# Minibinder design against a cyanobacterial disulfide bond isomerase domain

The target is the N-terminal region of a protein from Cyanophyceae annotated as a disulfide bond isomerase. Its binding site spans an exposed β-strand, the neighboring helices and the chain's C-terminal tail.

Target sequence: MNTKVLSIELTEVTGLFKVMVSIGENCHEFTMTAETDKMGDRQVHLINGDEKFWELFKFNQHLAQGLYNLTAKAYNGEAIEVPQDIGQFYADLPRNLVS

Starting design, a 91-residue minibinder: QLLKEYFIAYLGLNFEDKGPPNEEEELIYRIGEELIELFLEKPKTKEEYKEIAREVAKKQSKFLSSPKIKKRLIKAAVRMGENFAELVARQ

Folding the sequences together gives this model.
């Protein structure tokens, strides 16, 4: 099933975003957060999502990574083109999860 | 291989530059590998997967410099354990 980001909207809380996606024909809304930190000598964005985000993408982490990238862009004030395809959603459990 | 990628994704770290991994990043990769090895040794209960993940993450996180990343690592490890238990249960 195709997954598209439909919107990433700023909220009144800095670093808190309302995110809407479509997975196939179904729409889902959840929140994501972004903040900055350091890990050793590197600057890093710490990106998270609410419990709905984690339940939706717990076995589709390649899509979670796409959402992290877009949320970081939004946090930096970069324009994001929507709707945007971020990849394929697999409803079946990954067969190669264990190598 | 895929399980290692899932651990990194659970952390939600997005680096602004593309530099090589530093010592703390390499520690995080090693923690992920240790968790995978422990999960694969034998079937466990959901609570056992979670407890093992928590203990490993707490022990190893002492070597990380950021309090926020330490806390995130522990939560990510526990979540990985919960999700692994679900995969086993569906077999």
């Amino acid at each position: 099933m195709n997954t598209k980001v439909l919107s990433i909207e700023l909220t009144e809380v800095t670093g808190l975003f309302k995110v809407m996606v479509s997975i196939g024909e179904n729409c889902h809304e959840f929140t994501m957060t972004a903040e900055t930190d350091k890990m050793g000598d590197r600057q890093v964005h710490l990106i998270n999502g609410d419990e709905k985000f984690w339940e939706l993408f717990k076995f589709n982490q390649h899509l979670a990574q796409g959402l992290y990238n877009l949320t970081a862009k939004a946090y930096n004030g970069e324009a994001i083109e929507v709707p945007q395809d971020i990849g394929q959603f697999y409803a079946d459990l990954p067969r190669n999860l264990v190598s | 291989q895929l399980l290692k990628e899932y651990f990194i994704a659970y952390l939600g770290l997005n680096f602004e530059d593309k530099g090589p991994p530093n010592e703390e990043e390499e520690l995080i990769y090693r923690i992920g590998e240790e968790l995978i090895e422990l999960f694969l040794e034998k079937p466990k209960t959901k609570e056992e997967y979670k407890e093992i993940a928590r203990e490993v993450a707490k022990k190893q996180s002492k070597f990380l410099s950021s309090p926020k990343i330490k806390k995130r690592l522990i939560k990510a490890a526990v979540r990985m354990g919960e999700n692994f238990a679900e995969l086993v249960a569906r077999q």

The binder pairs a short strand with target residues His45 to Ile47. Its second helix lies against target Met39, while its first and fourth helices reach the target's helical face. All structures and binding changes here are computed predictions, with no measurement to confirm them. Every substitution is in the binder, and the starting design is the initial running best.

## 1. Asn14→Tyr/Asn22→Tyr

Against the running best, the Asn14→Tyr/Asn22→Tyr variant loses on predicted affinity. In the binder's strand, Tyr14 keeps the backbone pairing with target His45 but drops asparagine's hydrogen bond to target Asn69. In the loop beyond, Tyr22 rests against target Arg42, giving up hydrogen bonds to Asp41 and the Met39 backbone. The rings may not repay these polar losses, though either substitution could be responsible.

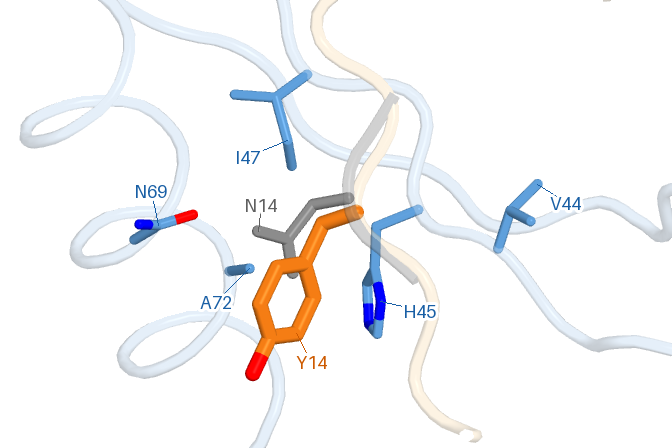
Asn14→Tyr near target His45, Asn69 and Ala72, with the old side chain gray, the new one orange and the target blue. Each close-up shows one of several predicted models, with close polar atoms joined by dashes; the text follows the consensus of the predictions, so the two can differ.

## 2. Gln1→Met

Against the running best, Gln1→Met is predicted to make a far better binder. At the binder's N-terminus, glutamine only grazes target Ser99, whereas methionine lies along target Gln61, His62 and Gln65. Its flexible, nonpolar side chain plausibly covers this helical surface at little desolvation cost. Binder Glu16 also gains a backbone hydrogen bond to target Gln43, extending the strand pairing. This becomes the running best.

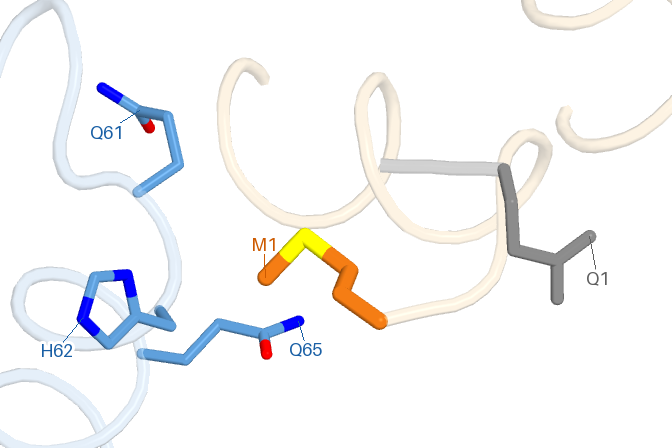
Gln1→Met beside target Gln61, His62 and Gln65, with the old binder overlaid on the new pose.

## 3. Asn14→Val/Gln91→Phe

Asn14→Val/Gln91→Phe seems to diminish predicted affinity. Val14 preserves the strand pairing but trades contact with target Asn69 for Ala72. At the binder's C-terminus, Phe91 keeps glutamine's contact with target Val98 and adds Arg95. Valine generally suits strands, but losing a polar group near target Asn69 may hurt; the two effects are not separated.

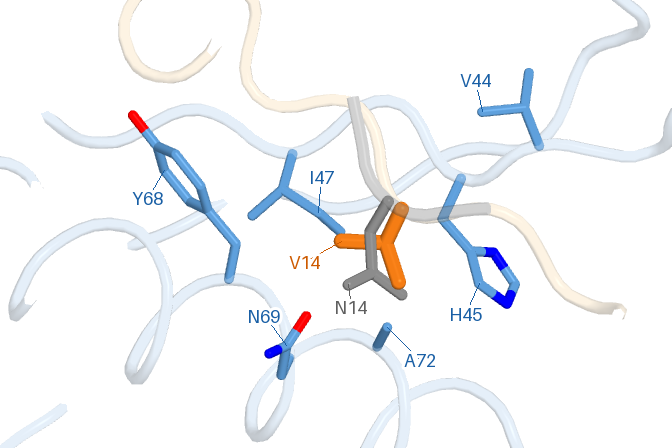
Asn14→Val among target His45, Tyr68, Asn69 and Ala72.

## 4. Glu16→Pro

Against the running best, the Glu16→Pro variant loses on computed affinity. Just past the binder's strand, proline still touches target Gln43 and His45, but the backbone hydrogen bond to Gln43 disappears. Proline has no amide hydrogen to donate, which probably cuts the pairing short.

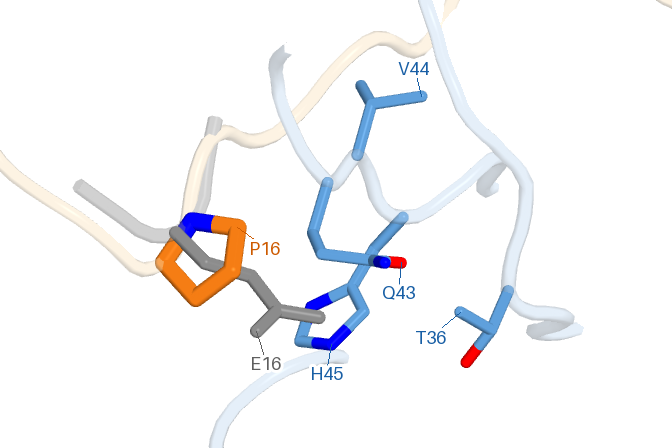
Glu16→Pro next to target Gln43 and His45.

## 5. Ala9→Val/Ala53→Gly

Against the running best, Ala9→Val/Ala53→Gly is predicted to yield a better binder. In the first helix, Val9 retains alanine's contacts with target Gln61 and Gln65 and its backbone hydrogen bond to Tyr68, and now also nestles against that tyrosine. Position 53, in the third helix, has no lasting target contact before or after.

Fuller packing by valine is the likelier cause, although it is not isolated and binder Met1 loses its contacts with the target helix. Both substitutions enter the running best.

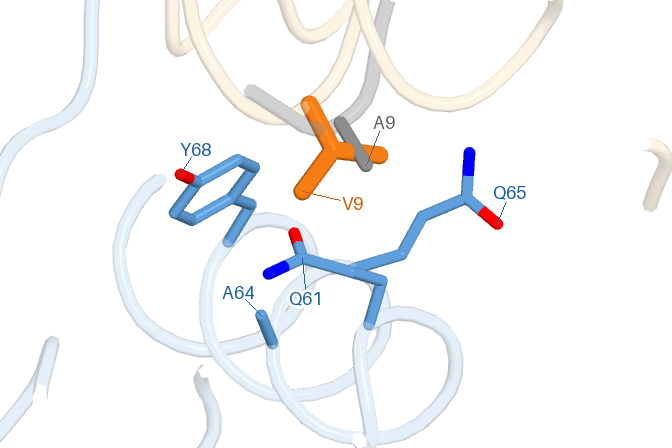
Ala9→Val facing target Gln61, Ala64, Gln65 and Tyr68.

## 6. Leu11→Phe

Leu11→Phe appears to diminish predicted affinity sharply. Both side chains, at the end of the binder's first helix, merely brush target Ile47, so direct contacts do not explain the drop. The larger ring may disturb the binder's own packing just ahead of its strand.

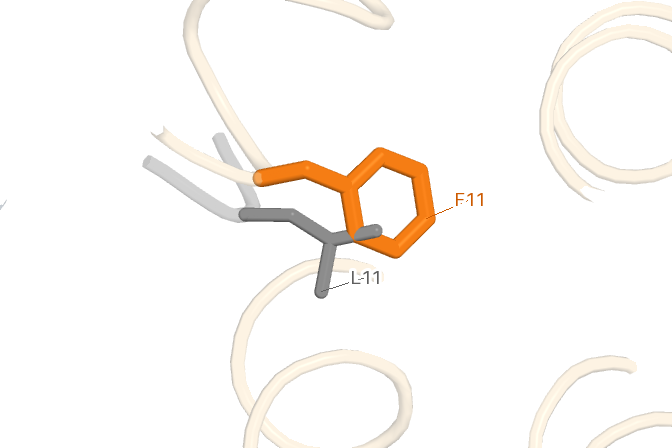
Leu11→Phe, with no target residue close enough to be drawn.

## 7. Phe84→Tyr

Against the running best, the Phe84→Tyr variant roughly ties on modelled affinity. Neither ring holds a steady target contact from this fourth-helix position, so the added hydroxyl apparently has little to gain or disrupt. Phenylalanine stays.

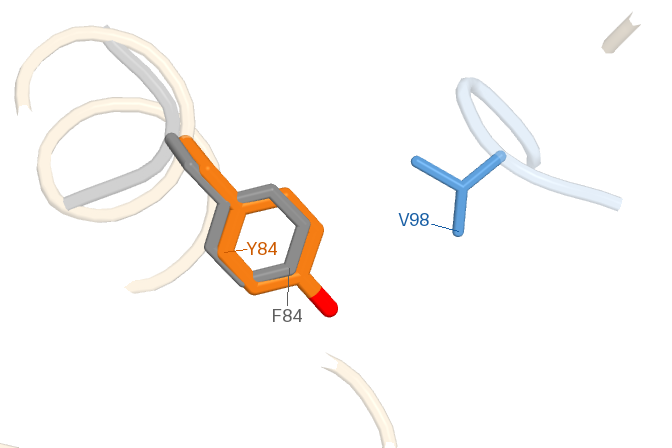
Phe84→Tyr near target Val98.

## 8. Asn14→Val/Phe39→Trp

Against the running best, Asn14→Val/Phe39→Trp is predicted to give a poorer binder. Val14 again exchanges target Asn69 for Ala72, while binder position 39, in the second helix, stays out of steady contact. Valine now appears in two losing pairs, which casts suspicion on it, but tryptophan could also strain the binder's fold.

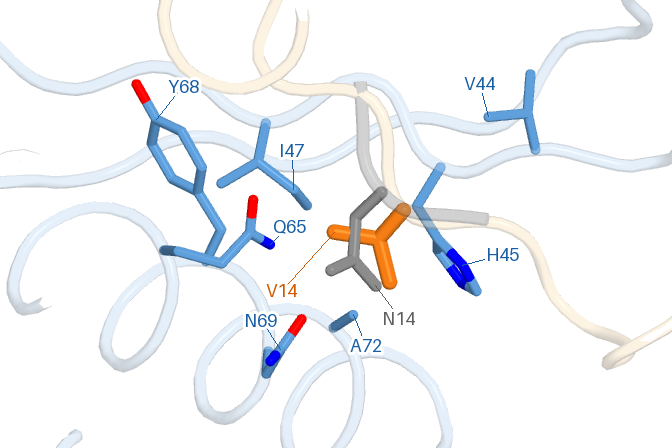
Asn14→Val beside target His45, Tyr68, Asn69 and Ala72.

## 9. Arg90→Ile

Arg90→Ile seems to leave predicted affinity about intact. At the end of the binder's fourth helix, arginine touches target Leu93 but sits near the like charge of target Lys58. Isoleucine removes both features and only skims target Phe59, so lost packing and relieved repulsion may cancel. Arginine is retained.

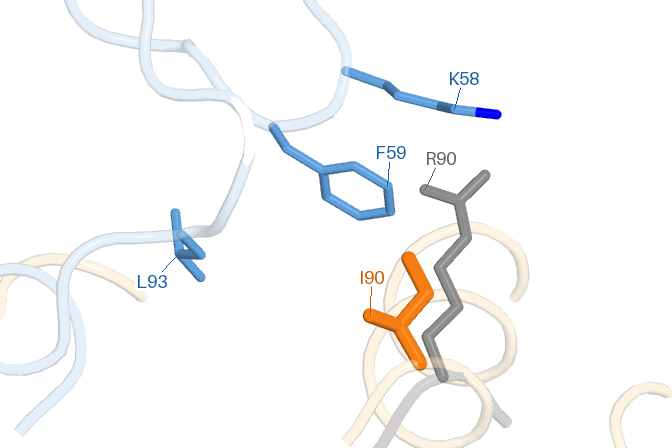
Arg90→Ile near target Lys58, Phe59 and Leu93.

## 10. Val9→Ile/Gly12→Asp

Against the running best, the Val9→Ile/Gly12→Asp variant loses heavily on predicted affinity. Ile9 still meets target Gln61 and Gln65 but loses both the packing and the hydrogen bond with Tyr68. At the entrance to the binder's strand, Asp12 forfeits glycine's backbone hydrogen bond to target Ile47, and the pairing with target Gln43 also goes. A charged side chain may not fit here, though the bulkier isoleucine could share the blame.

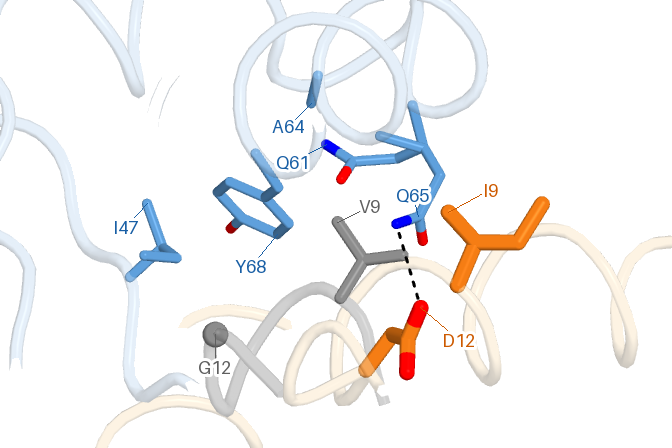
Val9→Ile/Gly12→Asp near target Ile47, Gln61, Gln65 and Tyr68.

## 11. Lys18→Arg/Gly19→Glu

Against the running best, Lys18→Arg/Gly19→Glu is expected to leave the binder a poorer one. The original loop residues have only glancing contact with target Arg42, and their replacements hold no steady contact. Binder Asn14 also loses its backbone bond to target His45, suggesting that the altered loop, perhaps stiffer without glycine, unsettles the strand.

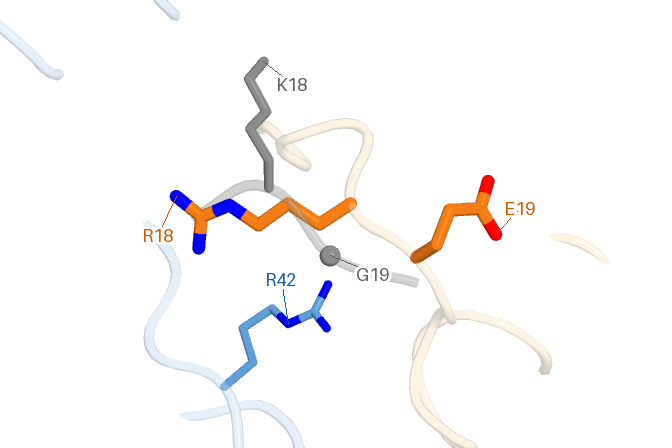
Lys18→Arg/Gly19→Glu near target Arg42.

## 12. Leu13→Tyr/Glu86→Tyr

Leu13→Tyr/Glu86→Tyr seems to diminish computed affinity greatly. In the binder's strand, Tyr13 keeps leucine's contact with target Val44 and adds Met39. In the fourth helix, Tyr86 still touches target Phe59 but cannot form glutamate's salt bridge with target Lys58. The lost charge pair, crowding at the strand, or both may outweigh the added contact.

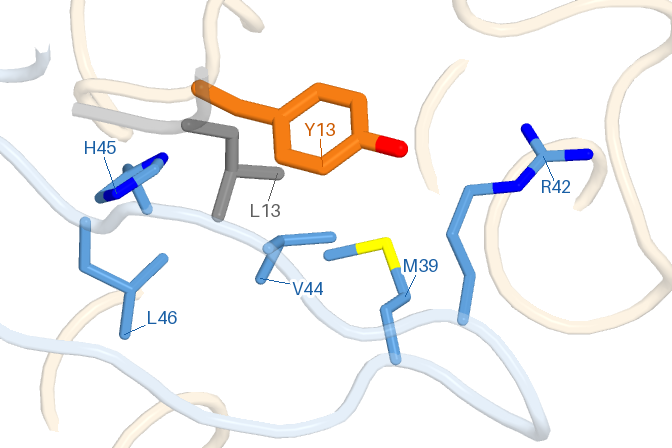
Leu13→Tyr among target Met39, Val44 and Leu46.

## 13. Arg72→Pro

Against the running best, the Arg72→Pro variant loses by a wide margin on predicted affinity. From the binder's fourth helix, arginine forms a salt bridge with target Glu35, lies across Leu46 and hydrogen-bonds to the Ile47 backbone. Proline does none of this and probably distorts the helix as well.

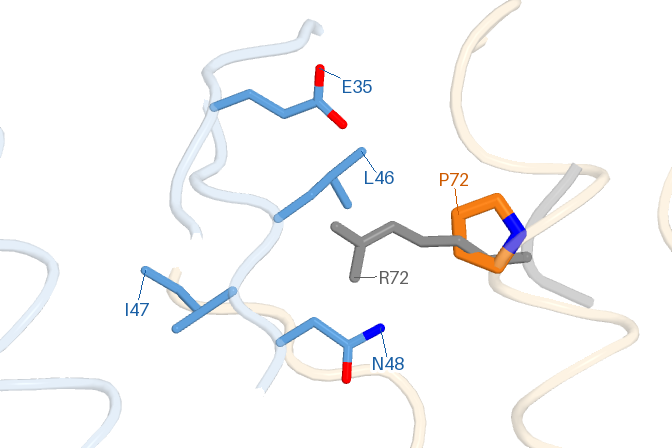
Arg72→Pro opposite target Glu35, Leu46 and Ile47.

## 14. Leu13→Lys/Glu86→Tyr

Against the running best, Leu13→Lys/Glu86→Tyr is predicted to make a far poorer binder. Lys13 abandons target Val44 and scarcely reaches His45, consistent with a charge avoiding a nonpolar patch. Tyr86 touches target Phe59 and Leu93 but again lacks the salt bridge to Lys58. Because Tyr86 accompanies both replacements of Leu13, neither position can be blamed alone.

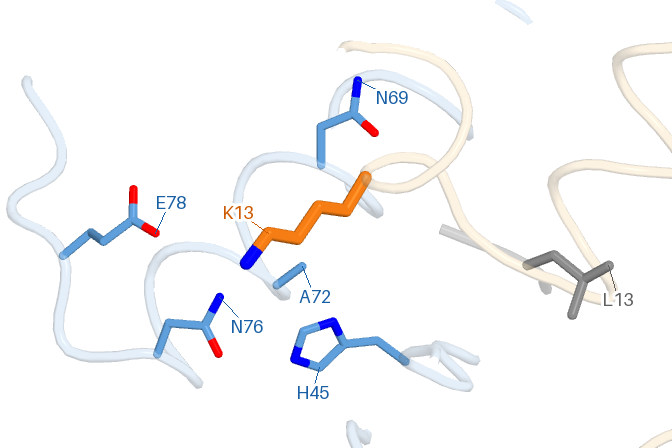
Leu13→Lys near target His45, Asn69 and Ala72, with the old binder overlaid on the new pose.

## 15. Glu25→Gln

Glu25→Gln appears to leave predicted affinity essentially intact. In the binder's second helix, glutamine keeps the contact with target Met39 and replaces the salt bridge to target Arg42 with a hydrogen bond. A neutral partner may suffice, perhaps because binder Asp17 lies near the same arginine. The running best keeps glutamate.

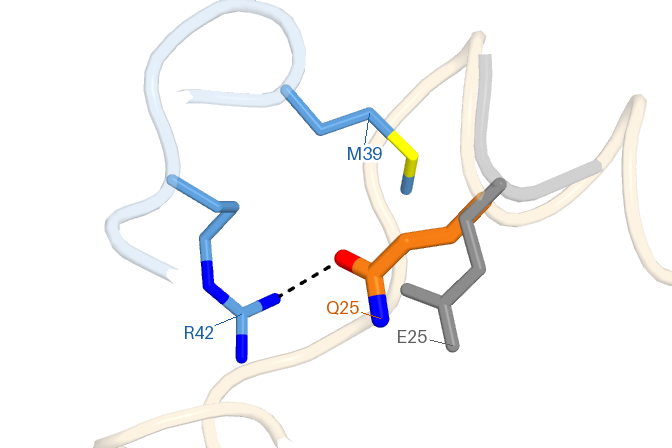
Glu25→Gln beside target Met39 and Arg42.

## 16. Tyr6→Glu

Against the running best, the Tyr6→Glu variant wins on predicted affinity. Both side chains touch target Gln61 from the binder's first helix, so local contacts do not explain the gain. Binder Met1 returns to target Gln61 and His62, and binder Leu13 picks up target Met39, hinting that the smaller, helix-friendly glutamate lets the binder settle more closely. The substitution is kept.

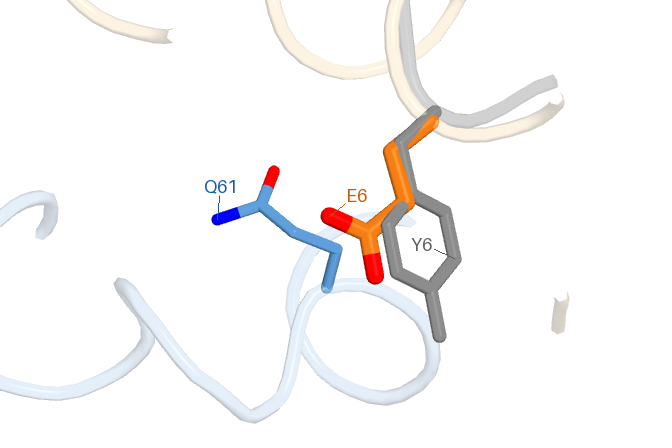
Tyr6→Glu next to target Gln61.

## The best design

Design 16 is the best overall. It carries Gln1→Met/Tyr6→Glu/Ala9→Val/Ala53→Gly and is predicted to bind far better than the starting design, with a confidently modelled interface.

Final sequence: MLLKEEFIVYLGLNFEDKGPPNEEEELIYRIGEELIELFLEKPKTKEEYKEIGREVAKKQSKFLSSPKIKKRLIKAAVRMGENFAELVARQ

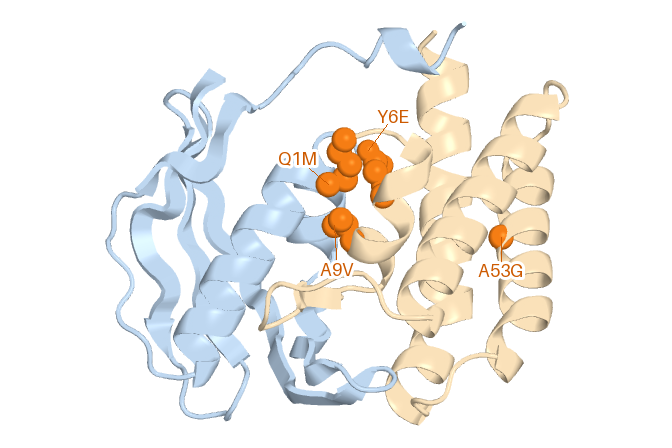
The final complex, with the target pale blue, the binder pale orange and side chains that differ from the start as orange spheres.

## What this target wants

The predictions favor unbroken backbone pairing with target Gln43, His45 and Ile47, supplied by binder Glu16, Asn14 and Gly12. They lean toward keeping glycine at 12, a small polar residue at 14 and glycine in the following loop, although those positions change only in pairs. Nonpolar binder residues Leu13, Phe15, Ile28 and Ile69 cover the patch formed by target Met39, Val44 and Leu46.

Along the target helix from Gln61 to Tyr68, the models favor methionine at binder position 1, glutamate over tyrosine at 6 and, less certainly, a compact valine at 9. Binder Tyr10 lies against target Trp54, and Leu87 against target Phe59, Leu93 and Leu97.

In the binder's fourth helix, the predictions support keeping Arg72 by target Leu46 and Ile47, and probably Glu86 opposite target Lys58. Charge seems dispensable at binder positions 25 and 90. They argue against proline at 16 or 72, phenylalanine at 11, and trading hydrogen bonds or salt bridges for aromatic bulk.